# Substitutions in a minibinder against a bacterial alpha/beta hydrolase

A phenylalanine on a β-strand of the target, a bacterial alpha/beta hydrolase, is the most distinctive residue of this site. Beside it lie a helix bearing tyrosine, methionine and leucine, and loops that mix polar and nonpolar side chains. The binder has 75 residues. All structures and binding effects described here are computed, and none has been measured.

Target sequence: MEVIRWKTLVIYIHGKGGNIEETNHYQSIFRESDVIGFDYKSQTPWEAEIEFPILYDRCAKSYDSVILIANSIGAYFAMLSLTEKNISQALFISPIVDMEKLIMDMMKWLNIYRR

Starting binder sequence: NAVFTEEQLEKIKETIRSILENFPEFLSLFNGPILFQIEIDDQPVIILVEKDEDGGFRFFALDENGEPEEIDLDQ

Predicted structure:
């Protein structure tokens, strides 16, 4: 009996200040899957809503399933932009889940520094 | 045997509520398991989100030892 081979892609999405080289760490963990990092330029959620679906479609074209691993702001962008994409499992590491609250908390902290 | 203190459970619930509030479309459309690694009291905690057969969600918190505790947001 011949079994159709399922081809799984692992997509890694780095956080702020990260880069695609971090993908190498996940390749050693997922030795039986292809691991591809998003080399994205987005710095805002509205940029990511355009860029991330394009990157996903380019990467996932030849695969049967996708596992998503995303860090920090990359997780935030992914959850906003990839809602209608076929992703079988997701791991979000230290995700930013409330950007408005984060910004407001940072502004309060800066206001405490009286210059 | 309680894995998390009551204070830790409330922080976990607050995080889950924030996820639900900020990403309703992603969660609504996603059909597989989702893992979130967060920090509670400087310790990593893994939140597992699973969708049940009726489209509702079940939430679990796991510590570093992998012991799951189901989280009831309505408590």
């Amino acid at each position: 009996m011949e079994v159709i081979r399922w081809k799984t892609l692992v997509i890694y999405i780095h956080g702020k200040g990260g880069n695609i080289e971090e993908t190498n760490h996940y390749q050693s963990i997922f030795r039986e899957s292809d691991v591809i990092g998003f080399d994205y330029k987005s710095q805002t959620p509205w940029e990511a809503e355009i860029e991330f679906p394009i990157l996903y479609d380019r990467c996932a074209k030849s695969y049967d399933s996708v596992i998503l691993i995303a860090n920090s702001i990359g997780a935030y962008f992914a959850m906003l932009s990839l809602t209608e994409k076929n992703i079988s499992q997701a791991l979000f590491i230290s995700p930013i889940v409330d950007m408005e609250k984060l910004i407001m908390d940072m502004m309060k902290w800066l206001n405490i520094y009286r210059r | 045997n309680a894995v998390f203190t009551e204070e830790q459970l409330e922080k976990i619930k607050e995080t889950i509520r924030s996820i639900l509030e900020n990403f309703p479309e992603f969660l609504s459309l996603f059909n597989g398991p989702i893992l979130f690694q967060i920090e509670i009291d400087d310790q990593p905690v893994i939140i597992l989100v699973e969708k049940d057969e009726d489209g509702g969600f079940r939430f679990f918190a796991l510590d570093e030892n992998g012991e799951p505790e189901e989280i009831d947001l309505d408590q």

In the starting model, binder strand 1 pairs with the target strand: P33, L35 and Q37 form backbone hydrogen bonds to target A90, F92 and S94. Binder F26, on helix 2, rests against target M79, T83 and F92, while binder F23 meets target Y76, M79, L80 and V97. Helix 1 of the binder also reaches target V97.

Each step makes one or more substitutions in the reference, the best design up to that point, and is compared with it. Substitutions always refer to the binder.

## Helix 2 and the paired strand

Step 1 combines F26D, L29V and Q37L, and predicted binding is much weaker. In the reference, F26 lies on target M79, T83 and F92, L29 touches T83, and Q37 pairs with the target strand. The variant has no reliable bound model, so its contacts cannot be described. A carboxylate in place of a ring on a largely nonpolar surface is a plausible cause, although the three substitutions cannot be separated. The starting design remains the reference.

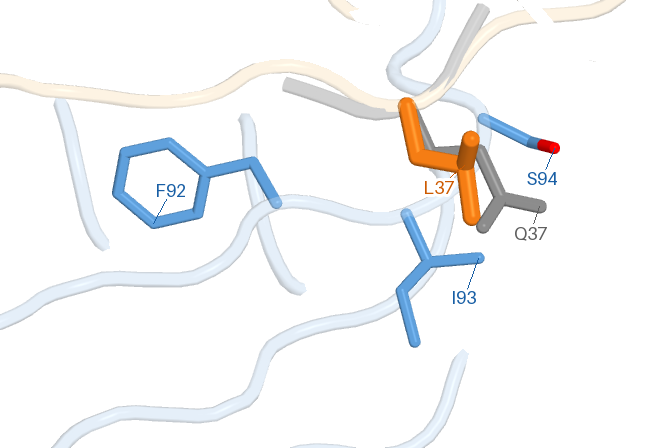
Binder substitution Q37L beside target F92, I93 and S94, with the old side chain in gray, the new one in orange and target residues in blue. Here and below, any dashes link polar atoms that lie close in one sampled model; some don't hold up in repeat predictions, and the text doesn't count them.

In step 2, L29K on helix 2 is predicted to be beneficial. Leucine touches only target T83. Lysine keeps that contact, extends to target E84 and forms a salt bridge with it. Its hydrocarbon stem can pack much as leucine does while its amine meets the acid, which probably accounts for the gain. L29K is carried forward.

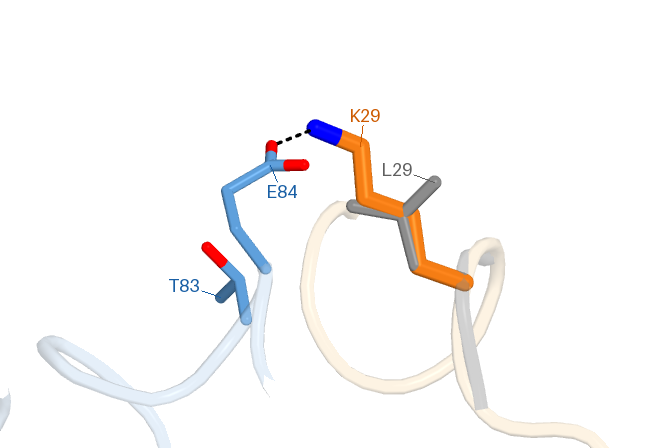
L29K with target T83 and E84.

Step 3 makes L35F in strand 1, a substitution predicted to be neutral. Both residues lie against target L91 and make the same backbone hydrogen bonds to A90 and F92, although binder F30 slips off target S88. The larger side chain finds no new partner, and the reference keeps leucine.

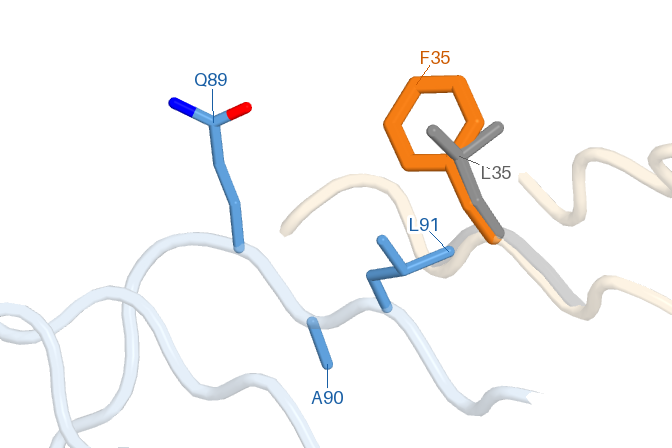
L35F with target Q89, A90 and L91.

With F26Y in step 4, the modelled interaction gets much weaker. Tyrosine touches the same target residues as phenylalanine, M79, T83 and F92, and the only contact lost is again that of binder F30 with target S88. The contacts therefore do not explain the size of the effect. One possibility is that the added hydroxyl fits poorly in nonpolar surroundings. F26 is retained.

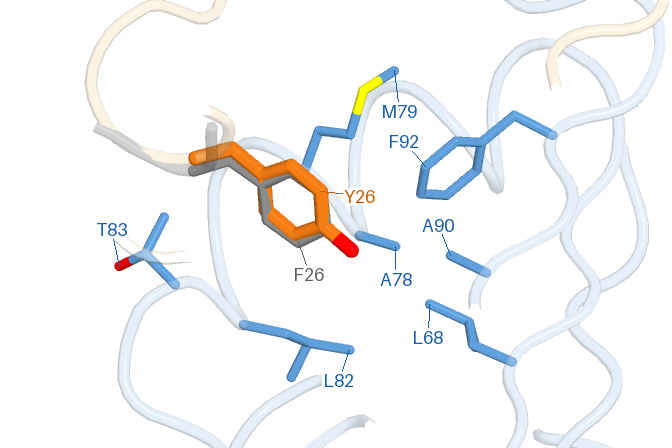
F26Y among target L68, A78, M79, L82, T83, A90 and F92.

## The loop after helix 2 and its neighbours

Step 5 introduces F30V, and predicted binding is stronger. Phenylalanine at this loop position spreads across target I87, S88, Q89 and A90, whereas valine touches only I87. The gains appear nearby: binder F26 leaves target T83 for L68 and I87, and binder N31 forms a backbone hydrogen bond with I87. Binder E25 also ceases to sit near the like charge of target E84, while binder N22 loses its packing on target V97.

The smaller side chain seems to let F26 settle further into a hydrophobic pocket and the loop approach the target backbone. A residue can thus help by touching less. F30V joins the reference.

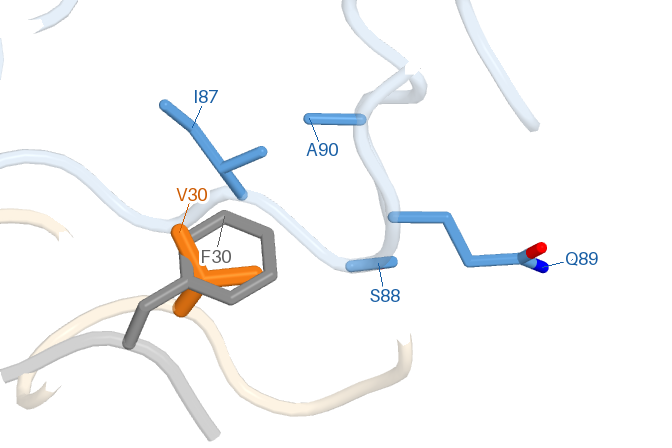
F30V with target I87, S88, Q89 and A90.

Step 6 brings together E25K, N31K and Q37I, which as a set are expected to help. K25 touches target T83 as glutamate does, but its charge should better suit the neighbourhood of target E84. K31 trades a hydrogen bond to target N86 for packing against it and keeps the backbone bond to I87. I37, a β-branched residue well suited to strands, preserves the pairing with target F92 and S94 and adds nonpolar contact with L91 and I93.

Elsewhere, binder F26 reaches target L82 and binder K29 hydrogen-bonds to target N86, while binder F36 leaves target P95. No single substitution can be credited, and all three are carried forward.

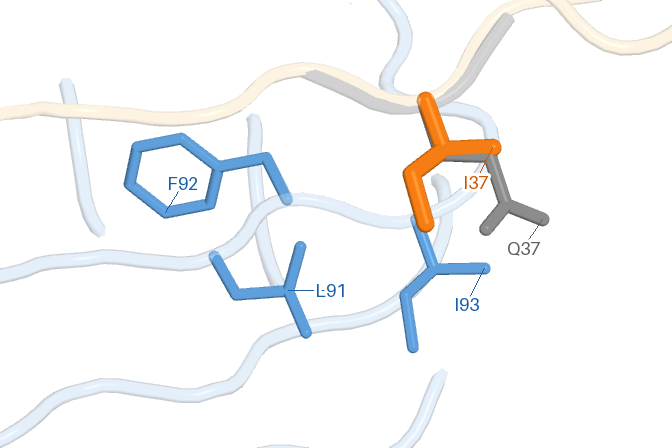
Q37I with target L91, F92 and I93.

## Strand 1 and outlying positions

In step 7, I38V, I46T and E53S together leave predicted binding about the same. In strand 1, valine sits against target P95, which isoleucine only grazes. Positions 46, in strand 2, and 53, in a loop, have no persistent target contact before or after. The closer approach to P95 brings no evident benefit, and the reference stands.

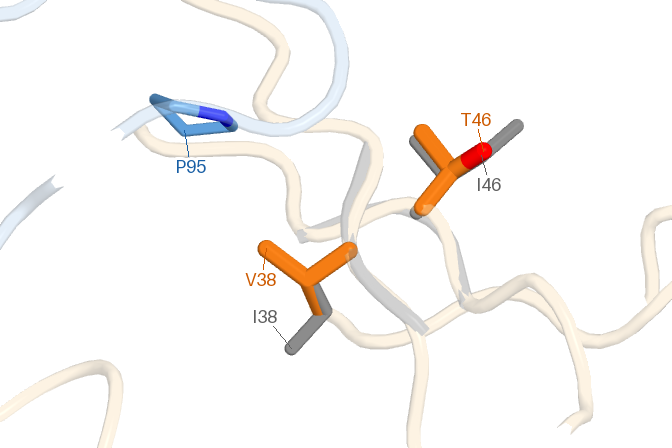
I38V and I46T, shown with target P95.

Step 8, I34Y in strand 1, is predicted to be strongly deleterious. Isoleucine packs against target A90 and F92, but tyrosine makes only glancing contact with them. At the same time, binder F26 loses target L68, L82 and I87. The long, polar-tipped ring probably cannot fit where the compact isoleucine does, and so disturbs the seating of F26. I34 stays.

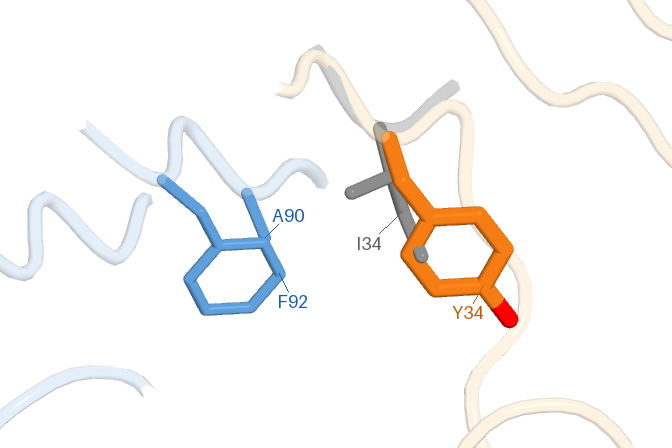
I34Y with target A90 and F92.

L9V, in step 9, has no appreciable effect on the modelled interaction. Neither leucine nor valine at this helix 1 position makes lasting contact with the target, consistent with a site outside the interface. The substitution is not kept.

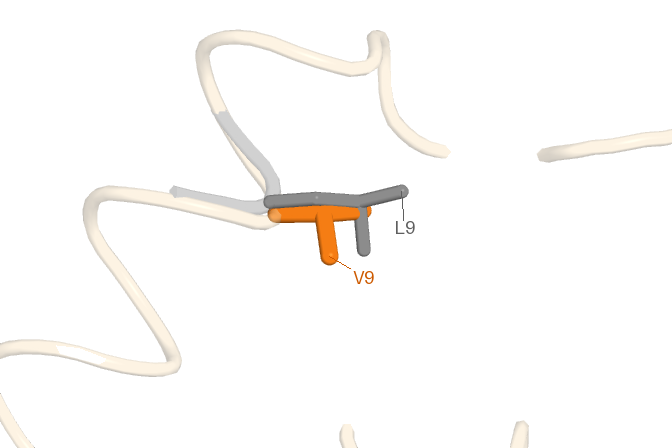
L9V, with no target residue close enough to be drawn.

## Position 23 and the flanking helices and loops

Step 10 combines S18A, F23H and K29S, and the set is predicted to be neutral. In helix 1, A18 only brushes target V97, against which serine packs. H23 keeps the contacts of phenylalanine with target Y76, M79 and V97, loses L80, and gains a hydrogen bond to the V97 backbone just as binder N22 loses its own. S29 retains target T83 but gives up E84, K85 and the hydrogen bond to N86.

Binder K31 now hydrogen-bonds to target N86 instead, and binder N22 and V30 pick up target D98 and Q89, while binder F26 loses target L82. These exchanges may roughly cancel. The reference is unchanged.

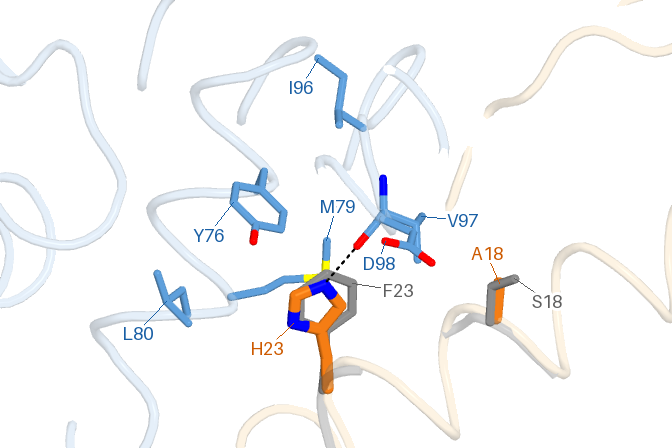
F23H and S18A with target Y76, M79, L80, I96, V97 and D98.

Step 11 makes F23H, V30W and L35I, and the modelled interaction gets far weaker. Here H23 touches target Y76 and M79 but loses both L80 and V97. I35 reproduces the contacts of leucine. W30 extends beyond target I87 to Q89 and A90, while binder F26 loses target L68, L82 and I87. New contacts from binder N22 to target V97 and D98, and a salt bridge from binder K29 to target E84, do not compensate. Renewed bulk at position 30 is a likely contributor, though this step does not isolate it. None of the three is adopted.

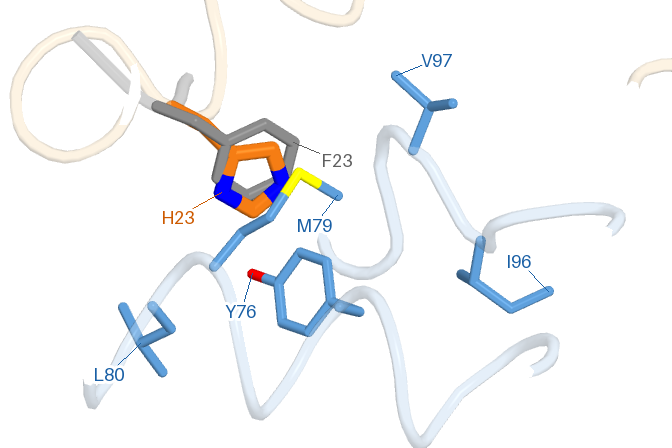
F23H with target Y76, M79, L80, I96 and V97.

In step 12, F23L alone is expected to hurt considerably. Leucine still reaches target M79, L80 and V97, but not Y76. Binder N22 loses its hydrogen bond to the target V97 backbone, and binder F26 and K29 lose target L82 and E84, respectively, although binder K31 gains a hydrogen bond to target N86. Hydrophobicity alone appears insufficient at position 23. A flat ring may be what fits this patch, which would agree with the tolerance of histidine in step 10. The reference keeps F23.

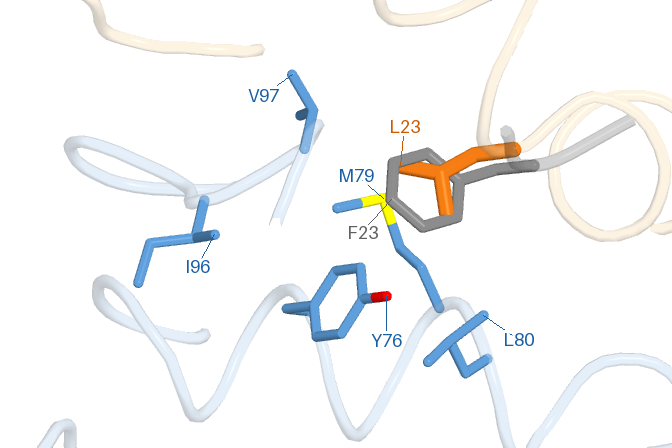
F23L with target Y76, M79, L80, I96 and V97.

## Loop positions 30 and 31

Step 13 removes a side chain with K31G, and predicted binding is essentially unchanged. Glycine loses the packing of lysine against target N86 but preserves the backbone hydrogen bond to I87. This suggests that the position contributes mainly through its main chain. K31 remains in the reference.

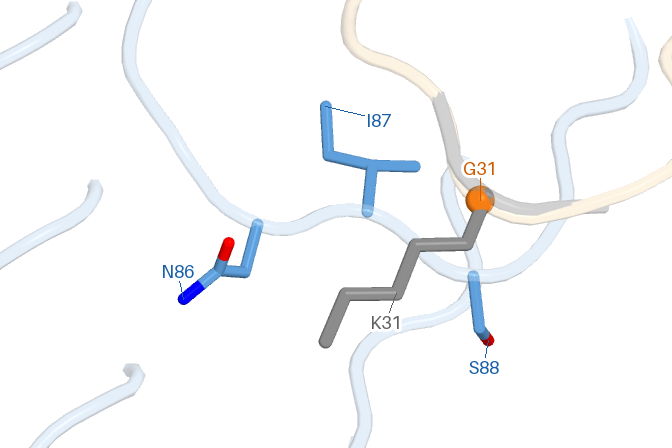
K31G with target N86, I87 and S88.

V30W on its own, in step 14, makes predicted binding much weaker. Tryptophan covers target I87, S88, Q89 and A90, as the original phenylalanine does, whereas valine meets only I87. Binder F26 withdraws from target L68, L82 and I87 and returns to T83. Neither a salt bridge from binder K29 to target E84 nor contact of binder F36 with target P95 offsets this. The pattern reverses that of step 5 and supports the inference that a large residue at position 30 keeps F26 out of its pocket. It could also account for step 11. V30 is retained.

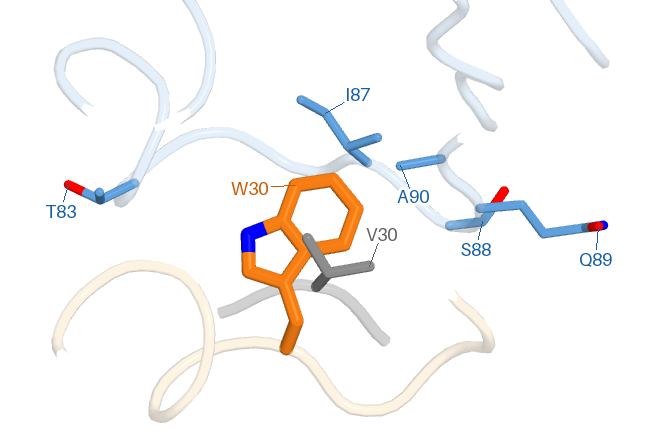
V30W with target T83, I87, S88, Q89 and A90.

In step 15, K31Y is expected neither to help nor to hurt. Tyrosine packs against target I87 and S88 as well as N86, and the backbone hydrogen bond to I87 persists. Glycine, lysine and tyrosine all fare alike, so side-chain contact here seems to count for little. The reference does not change.

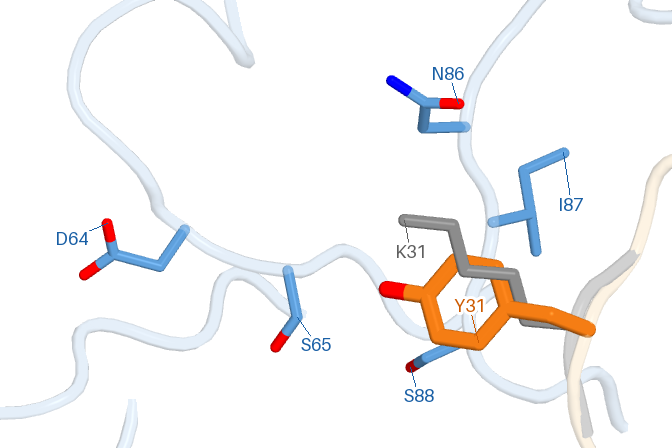
K31Y with target D64, S65, N86, I87 and S88.

## The pocket around position 26

Step 16 combines F26W, L35E and I38V, with a strongly deleterious predicted effect. W26 keeps target M79, I87 and F92 but exchanges L68 and L82 for T83 and A90, suggesting that the larger ring sits less deeply. E35 maintains the strand hydrogen bonds but no longer packs on target L91. Binder V38 and F36 both touch target P95, and binder K29 loses its bond to target N86. Since I38V is tolerated in step 7, F26W and L35E are the likelier causes, in unknown proportion. The set is discarded.

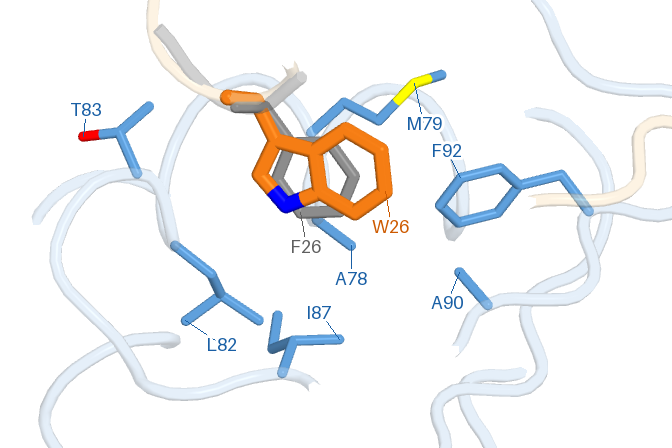
F26W with target A78, M79, L82, T83, I87, A90 and F92.

With S18M, F23V and F26Y in step 17, the modelled interaction gets much weaker. The binder shifts on the target. M18 loses the contact of serine with target V97, and V23 keeps Y76 and M79 but not L80 or V97. Y26 lies on target M79, T83 and F92, away from L68, L82 and I87. Binder I19 and N22 also release target V97, and binder K25 leaves target T83. The result agrees with steps 4 and 12, but the blame cannot be apportioned. The reference is kept.

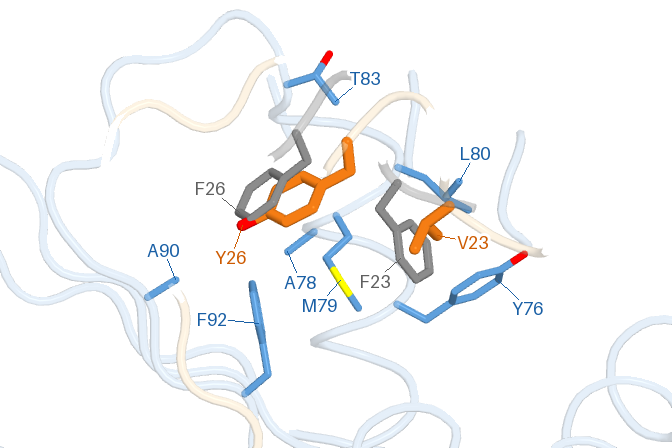
F26Y and F23V with target Y76, A78, M79, L80, T83, A90 and F92.

Step 18 makes F26S, which is expected to hurt severely. Serine touches target M79 and hydrogen-bonds to its backbone, but the contacts of phenylalanine with L68, L82, I87 and F92 disappear. Binder F23 loses target L80 and binder K29 its bond to target N86, while binder V30 and F36 gain target Q89 and P95. A hydrogen bond seems a poor exchange for a filled hydrophobic pocket, and F26 stays.

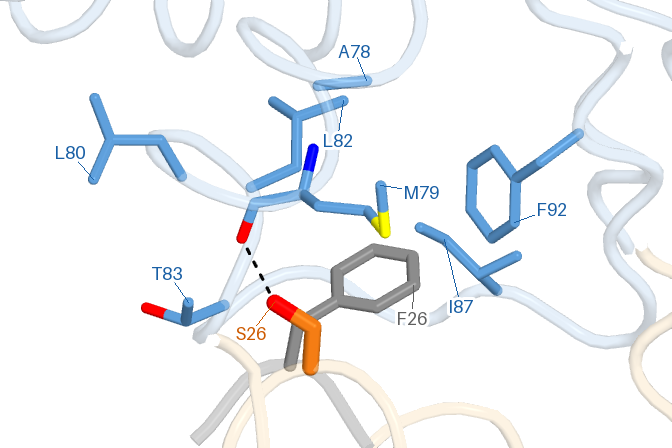
F26S with target A78, M79, L80, L82, T83, I87 and F92.

## The interface as a whole

The best design is the reference established in step 6, carrying E25K, L29K, F30V, N31K and Q37I. Its predicted binding is much stronger than that of the starting design, and its interface is modelled with confidence.

Final binder sequence: NAVFTEEQLEKIKETIRSILENFPKFLSKVKGPILFIIEIDDQPVIILVEKDEDGGFRFFALDENGEPEEIDLDQ

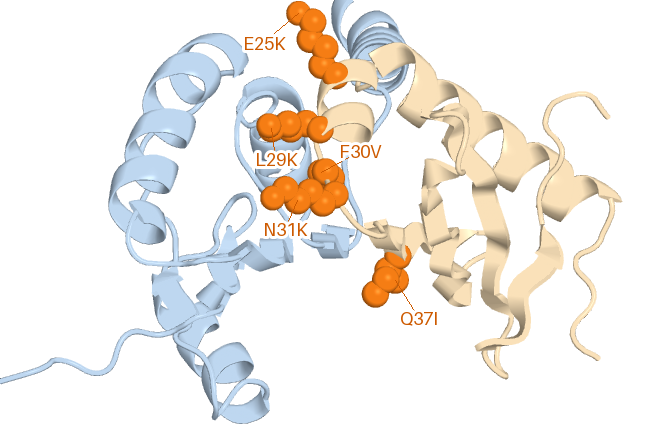
The whole final complex, with the target in pale blue, the binder in pale orange and side chains that differ from the start as orange spheres.

The predictions favor a binder that pairs its backbone with the target from I87 to S94 and anchors two rings beside that strand. Position 26 calls for phenylalanine, seated among target L68, M79, L82, I87 and F92. Position 23 is best served by a ring spanning target Y76, M79, L80 and V97, with histidine tolerated in only one of two combinations. Compact nonpolar residues, valine at 30 and isoleucine at 34, appear to leave F26 room to seat.

Along the strand, the models are compatible with leucine or phenylalanine at 35 and isoleucine at 37, over target L91 and I93. Lysine is favored over leucine at 29, near target E84 and N86, though it may not be indispensable, and lysine at 25 is supported only as part of a set. Position 31 accepts varied side chains. The predictions argue against polar or larger residues at 26, leucine at 23, and bulky aromatics at 30 or 34, even where these touch more of the target.